The target was a DUF4351 domain-containing protein from Cyanophyceae.

Target sequence: MELISGFIDTYLNLNPAEEIQFQEEISTFSQPVQEGVMQITTSWMRQGIEQGIEQGIERGIERGIERGIEREKTLILRQLKRKLGEINPLLETQIMELSIDDVEALGEALFDFSAVEDLINWLNTLTA

Starting minibinder: SPHRRRASRRERRRAIRFALEFLANIFETLPQMDQLGDDEKRQIAEFLAKYVRRQLARVAALQ

Computed backbone of the complex, before any changes:
């Protein structure tokens, strides 16, 4: 059954058995109801493609910004490891979750760190 | 791994958002379909909402 398959996969995420059930249930409705379901799903797919292009551009910009921030965090984490040695995975996770402003501040502060305790103390000042 | 759990939670939130957006669009679109009567519109809404609610329950799974 090929009816509405692209829509089903995109929005309903049905397994094959559920796809069969979906199509069997549609077949029990009157013809106007069946056509109405098809019209809504087709219209929604068309709107979603148009909005997806617009949102794809916006999300592409957002992902580019997010990747840049993640790269900066990765570079800072690498510098911290070179300076302080091994860093607890929980601290790594905490660093990867910092805001961009805090990451930039960390990048400036790390030049003054001598031990892991300095990093821990610095991170604790952010929660105040 | 914390990163794997974060990615799965993020995917779950996105799927929930898509399902809620679909519900909203169903209710926005059906009134515009003047060729259908009220009972036919109700049948379409109930049918699609049933599958959207099933997807929401699956994605939001209370472990």
């Amino acid at each position: 059954m090929e009816l509405i398959s692209g829509f089903i996969d995109t929005y309903l995420n049905l397994n094959p058995a559920e796809e069969i059930q979906f199509q069997e249930e549609i077949s029990t409705f009157s013809q106007p109801v069946q056509e109405g379901v098809m019209q809504i799903t087709t219209s929604w797919m068309r709107q979603g493609i148009e909005q997806g292009i617009e949102q794809g551009i916006e999300r592409g910009i957002e992902r580019g910004i997010e990747r840049g921030i993640e790269r900066e965090k990765t570079l800072i984490l690498r510098q911290l490891k070179r300076k302080l040695g091994e860093i607890n995975p929980l601290l790594e996770t905490q660093i990867m979750e910092l805001s961009i402003d805090d990451v930039e501040a960390l990048g400036e502060a790390l030049f003054d760190f001598s031990a892991v305790e300095d990093l821990i103390n610095w991170l604790n000042t952010l929660t105040a | 791994s914390p990163h794997r759990r974060r990615a799965s939670r993020r995917e779950r939130r996105r799927a929930i958002r898509f399902a809620l957006e679909f519900l909203a669009n169903i209710f926005e679109t059906l009134p515009q379909m003047d060729q259908l009567g009220d009972d036919e519109k109700r049948q379409i809404a109930e049918f699609l909402a049933k599958y959207v609610r099933r997807q929401l329950a699956r994605v939001a799974a209370l472990q």

Every structure and binding outcome here was computed, and none was measured.

## Candidate 1

Glu21Asp/Leu30Phe/Glu40Met replaced binder residues that, respectively, grazed target Trp44, rested on Ile40 and lay against Val33. On a quick pass, the swaps seemed to hurt predicted binding. The variant could not be placed reliably, leaving the cause unclear, and the start remained the running best.

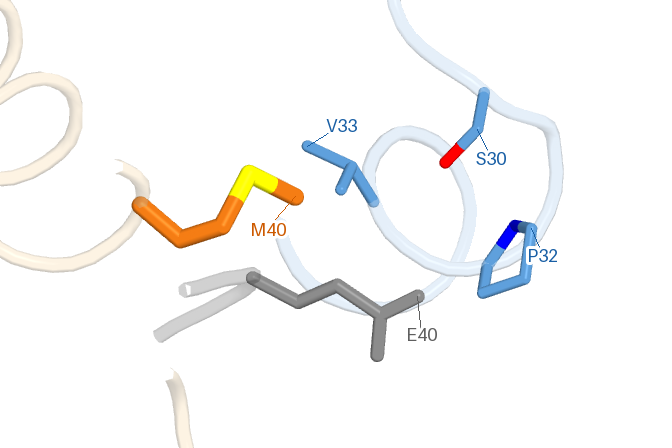
Glu40Met overlaid on the earlier pose near target Pro32 and Val33, with the old side chain gray, the new orange and the target residues blue. In every panel, a dashed line is a polar contact in that particular model; the text follows the consensus of the predictions, so the two can differ.

## Candidate 2

In Arg6His/Gln35Thr/Arg54His, binder Arg6 had lacked a steady partner, Gln35 had hydrogen-bonded to target Gln39, and Arg54 had brushed target Glu18 and Gln21. Incorporating the swaps left predicted affinity about the same, and they were dropped. Thr35 lost its bond while His54 gained one to target Glu18, perhaps an even trade.

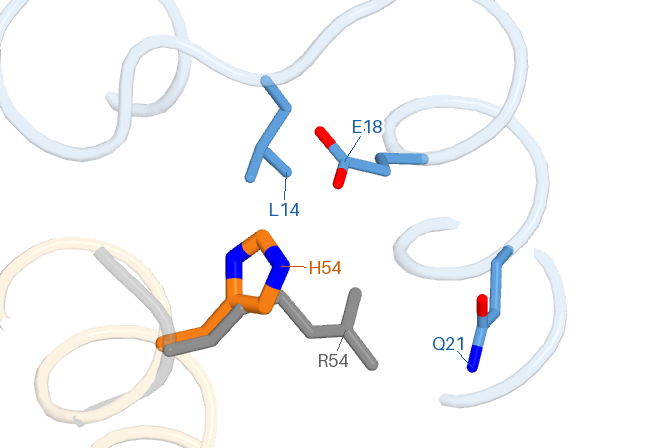
Arg54His beside target Leu14, Glu18 and Gln21.

## Candidate 3

Glu40Phe/Tyr51Gln/Gln55Val altered the binder's second helix. Glu40 had touched target Val33 and Gln55 target Leu12, while Tyr51 had nestled against target Leu12 and Leu14, hydrogen-bonding to the target's Glu25 and Phe22 backbone. The modelled outcome was a loss of engagement. No dependable pose emerged; removing the tyrosine ring may have contributed.

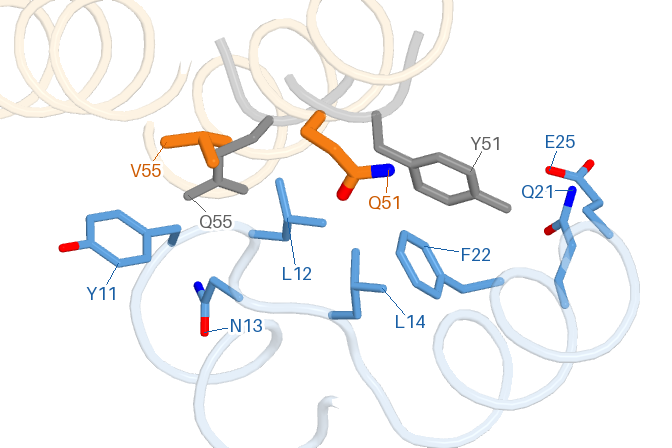
Tyr51Gln/Gln55Val overlaid on the earlier pose near target Leu12, Phe22 and Glu25.

## Candidate 4

Phe22Val/Gln43Trp/Phe47Trp changed binder Phe22, on target Phe7 and Trp44; Gln43, on target Phe29 and Val33; and Phe47, in a pocket of target Phe22, Glu25, Ile26, Phe29 and Val37. By the model's account, this likely diminished binding. The arrangement was uncertain, though valine plausibly lacked the reach of the ring it replaced.

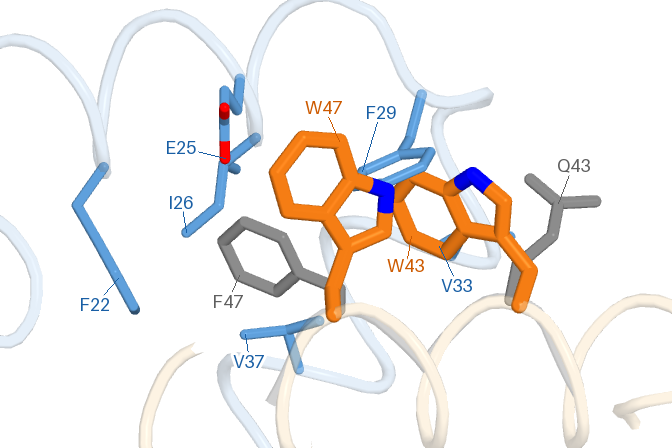
Gln43Trp/Phe47Trp overlaid on the earlier pose near target Phe22, Phe29 and Val33.

## Candidate 5

Gln35His/Gln55Glu/Arg58Asn exchanged polar binder residues. Gln35 had bonded to target Gln39, Gln55 had touched target Leu12, and Arg58 had bonded to the target's Asn13 backbone and formed a salt bridge with its Glu18. At first look, the swaps seemed to help predicted binding greatly, and this became the running best.

Glu55 kept target Leu12 and added packing and a hydrogen bond with Asn13, whereas His35 only skimmed target Gln39 and Asn58 had no steady contact. On the binder's first helix, Phe18 now met target Phe7 and Trp44, and Glu21 settled against that tryptophan. These additions may have outweighed the lost bonds, but no swap could be credited alone.

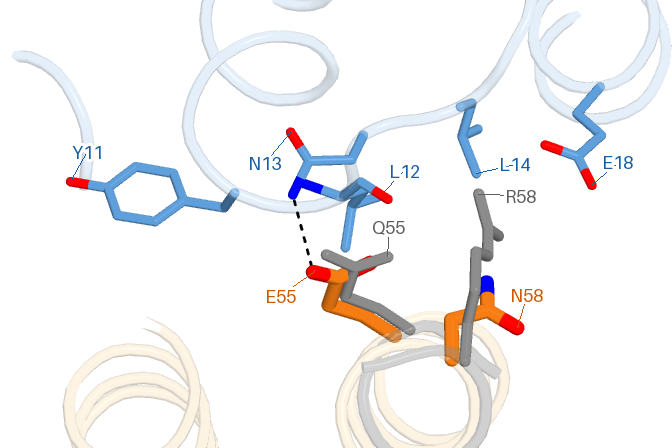
Gln55Glu/Arg58Asn beside target Leu12, Asn13 and Glu18.

## Candidate 6

Asn25Met/Gln43Ile/Phe47Trp changed binder Asn25, on target Trp44; Gln43, on target Phe29 and Val33; and Phe47 in its pocket. Incorporating them sharply reduced expected affinity. No trustworthy pose resulted. Candidate 4 had also changed positions 43 and 47 together, hinting that their joint packing around target Phe29 mattered.

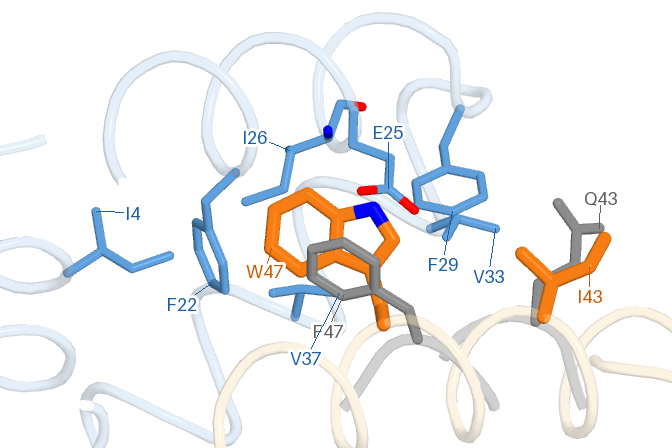
Gln43Ile/Phe47Trp overlaid on the earlier pose near target Ile26, Phe29 and Val33.

## Candidate 7

Glu21Ala/Leu30Ala/Phe47Val shortened binder side chains lying on target Trp44, on Ile40 and in the pocket, respectively. The predicted result for engagement was a large loss. The binder found no convincing position, probably because so much packing surface went at once.

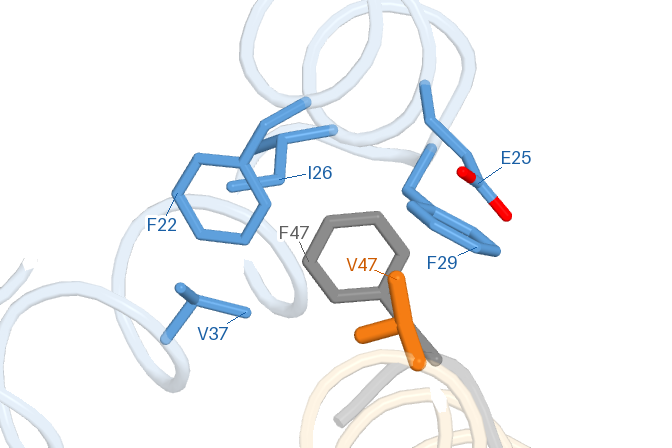
Phe47Val among target Phe22, Ile26, Phe29 and Val37.

## Candidate 8

Leu36Tyr/Glu40Asn/Glu55Thr replaced the binder's loop contact with target Pro32 and its helical contacts with target Val33, Leu12 and Asn13. From what the model said, binding likely fell steeply. Without a reliable complex, the contacts offered no explanation.

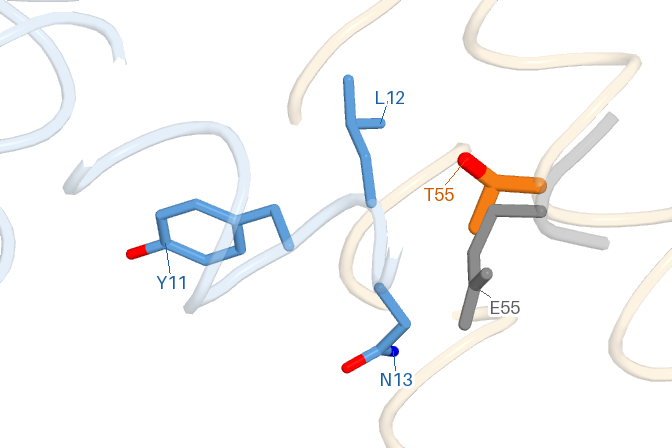
Glu55Thr overlaid on the earlier pose near target Tyr11, Leu12 and Asn13.

## Candidate 9

In Ile26Ala/Phe47Leu/Glu55Phe, binder Ile26 had grazed target Ile40, Phe47 had filled the pocket, and Glu55 had bonded to target Asn13. A quick reading suggested a heavy cost to predicted binding. The pose was unresolved. Leucine may have underfilled the pocket, and phenylalanine could offer no side-chain hydrogen bond.

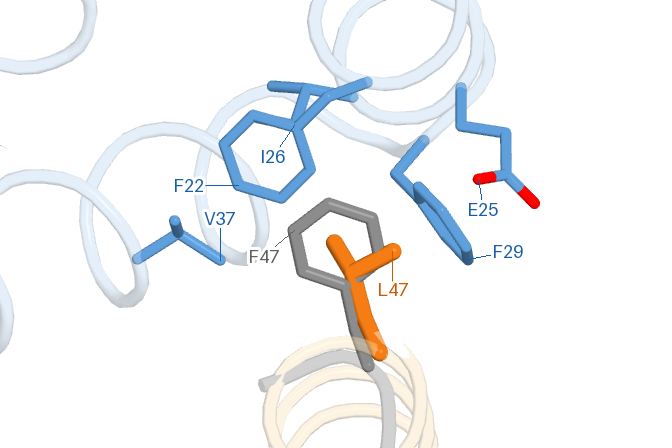
Phe47Leu among target Phe22, Ile26, Phe29 and Val37.

## Candidate 10

Phe22Asp/Lys50Met/Arg54Pro changed binder Phe22, on target Phe7, Ile40 and Trp44; Lys50, salt-bridged to target Glu25; and Arg54, just reaching target Gln21. Introducing these swaps greatly reduced computed affinity. No credible pose remained. A charge in a greasy patch, a missing salt bridge and a proline within a helix were all plausible causes.

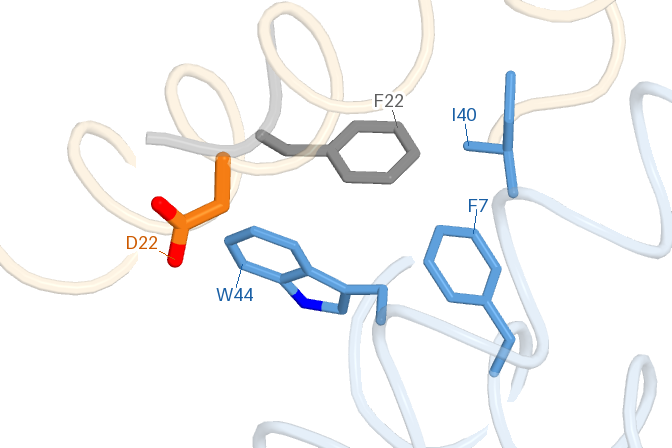
Phe22Asp overlaid on the earlier pose near target Phe7, Ile40 and Trp44.

## Candidate 11

Asn25His/Leu48Phe/Glu55Ser changed binder Asn25, on target Trp44; Leu48, on target Ile40; and Glu55, on target Leu12 and Asn13. The outcome for modelled engagement was a large improvement, making this the running best.

His25 lay against target Ser43 and Trp44, hydrogen-bonding to Ser43, Gln47 and the backbone of Ile40 and Trp44. Phe48 spanned target Val37 and Ile40, while Ser55 kept its predecessor's packing and bonded to the target's Asn13 backbone. Target Leu12 now met binder Phe18 instead of Tyr51. Histidine's polar ring and the fuller packing at 48 probably helped, though their effects were not separated.

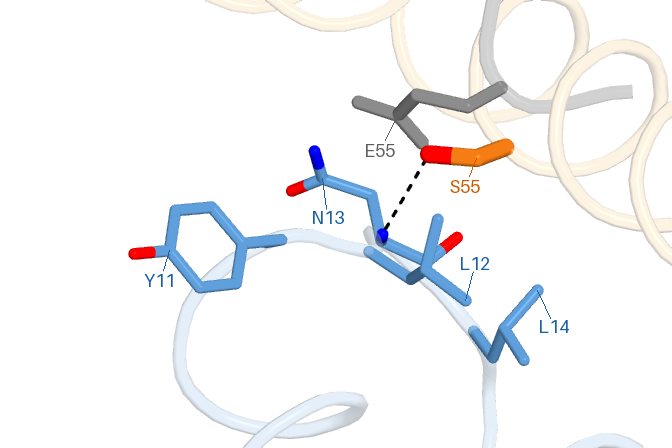
Glu55Ser beside target Tyr11, Leu12, Asn13 and Leu14.

## Candidate 12

Phe18Met/Phe22Trp/Met33Thr changed the binder rings sharing target Phe7 and Trp44, plus the loop methionine covering target Gly36, Gln39 and Ile40. According to the model, binding likely weakened greatly. Met18 held only target Tyr11, Trp22 traded target Ile40 for Leu12, and Thr33 scarcely reached target Gln39. Thinner hydrophobic packing seemed the likely reason.

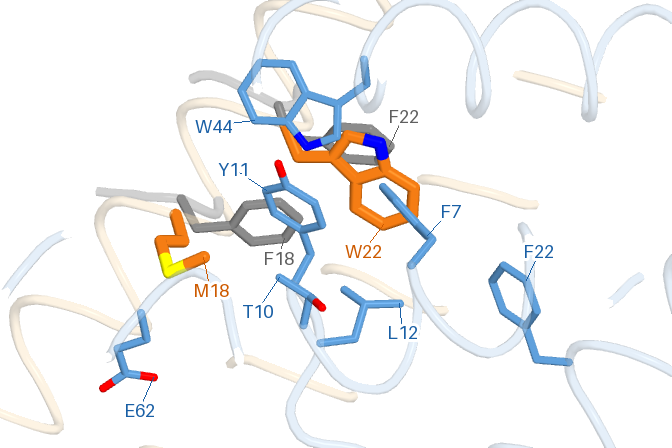
Phe18Met/Phe22Trp near target Phe7, Tyr11 and Trp44, with the old binder overlaid on the new pose.

## Candidate 13

In Ile44Leu/Phe47Trp/Arg54Asn, binder Ile44 had covered target Val33, Gly36 and Val37, Phe47 had occupied the pocket, and Arg54 had lain along target Leu14 and Glu18. On first inspection, the swaps seemed to hurt predicted binding.

Trp47 stayed in the pocket and hydrogen-bonded to target Glu25, so a larger ring could fit. However, binder Leu44 and Gln43 both lost target Val33, and Asn54 made only glancing contacts. Those losses perhaps outweighed new packing, including Leu44 on target Ile40.

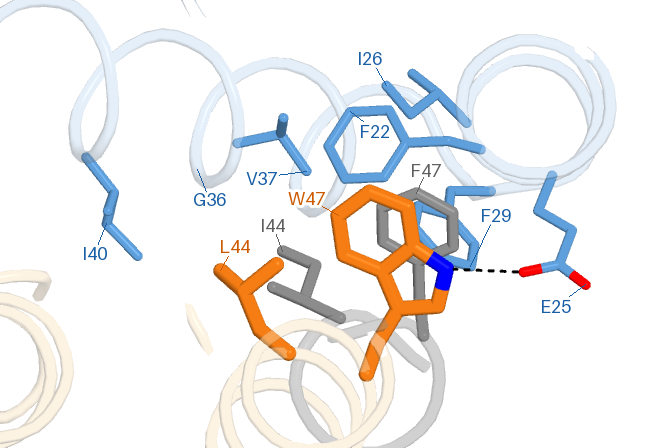
Ile44Leu/Phe47Trp beside target Glu25, Phe29, Val37 and Ile40.

## Candidate 14

His25Ala/Met33Glu/Arg54Asn replaced the binder histidine bonded around target Ser43, the methionine over target Gly36, Gln39 and Ile40, and the arginine along target Leu14 and Glu18. Incorporating them cut expected affinity severely. Ala25 kept only its packing against target Trp44, Glu33 had no steady partner, and Asn54 touched lightly. Binder Leu30 also left target Ile40. Lost hydrogen bonds and lost packing probably acted together.

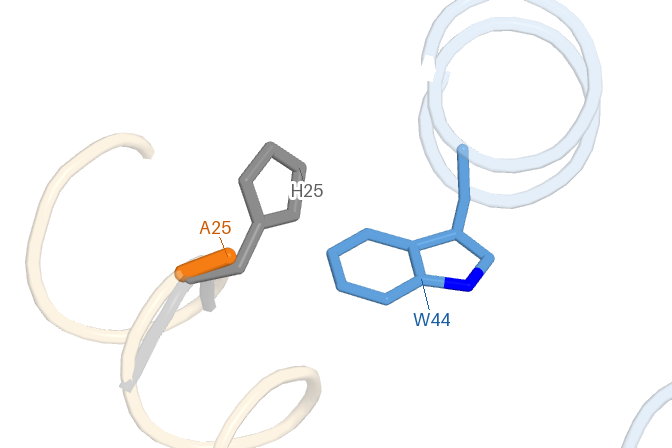
His25Ala beside target Trp44, with the old binder overlaid on the new pose.

## Candidate 15

His25Tyr/Ile26Met/Tyr51Thr changed the same binder histidine, Ile26 on target Ile40, and Tyr51, bonded to the target's Glu25 and Phe22 backbone. The computed outcome was a loss of engagement. Tyr25 packed in place but bonded only to target Ser43, and Met26 merely brushed target Ile40. Thr51 touched target Leu12 and Phe22 without hydrogen bonds. Packing apparently could not replace the polar contacts.

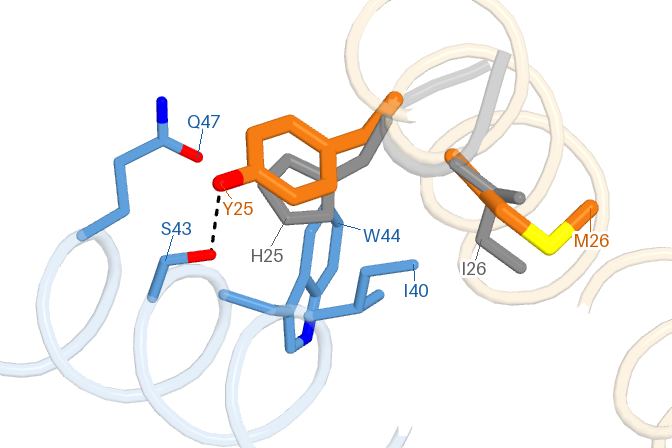
His25Tyr/Ile26Met beside target Ile40, Ser43, Trp44 and Gln47.

## Candidate 16

Glu21Leu/His25Thr/Phe47Asp changed binder Glu21 and His25, both against target Trp44, and Phe47 in the pocket. The model indicated that binding likely diminished greatly. No pose could be trusted, but aspartate would plausibly be unwelcome in a hydrophobic pocket edged by target Glu25.

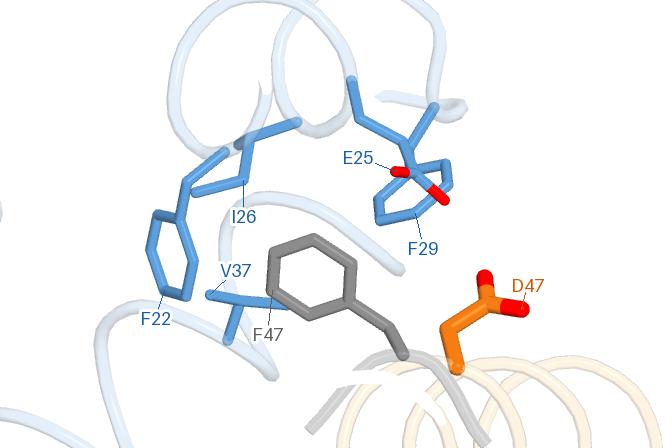
Phe47Asp overlaid on the earlier pose near target Phe22, Glu25 and Phe29.

## What the predictions favored

Candidate 11 was the best overall, with far better predicted binding than the start, from which it differed by Asn25His/Gln35His/Leu48Phe/Gln55Ser/Arg58Asn.

Final sequence: SPHRRRASRRERRRAIRFALEFLAHIFETLPQMDHLGDDEKRQIAEFFAKYVRRSLANVAALQ

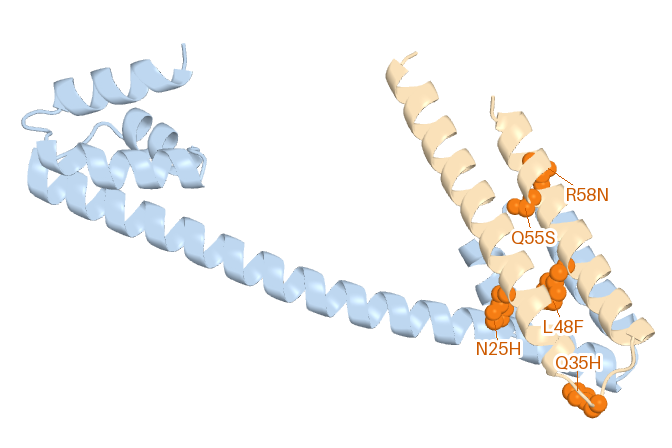
The final complex, with the target pale blue, the binder pale orange and side chains differing from the start as orange spheres.

Because swaps always came in groups, each positional preference was an inference. The predictions favored a hydrophobic binder face: Phe18 and Phe22 against target Phe7 and Trp44; Ile26, Leu30 and Met33 around target Ile40; Ile44 and Phe48 over target Val37; and Phe47 in the pocket beside target Phe29.

Around that face they favored hydrogen-bonding side chains: His25 near target Ser43 and Gln47, Tyr51 at target Glu25 alongside the Lys50 salt bridge, and a polar residue such as Ser55 at target Asn13. They disfavored combinations that shrank the aromatic anchors, put acids at binder positions 22, 33 or 47, or placed proline in the second helix. Every candidate that replaced binder Phe47, even with tryptophan, was predicted to bind less well.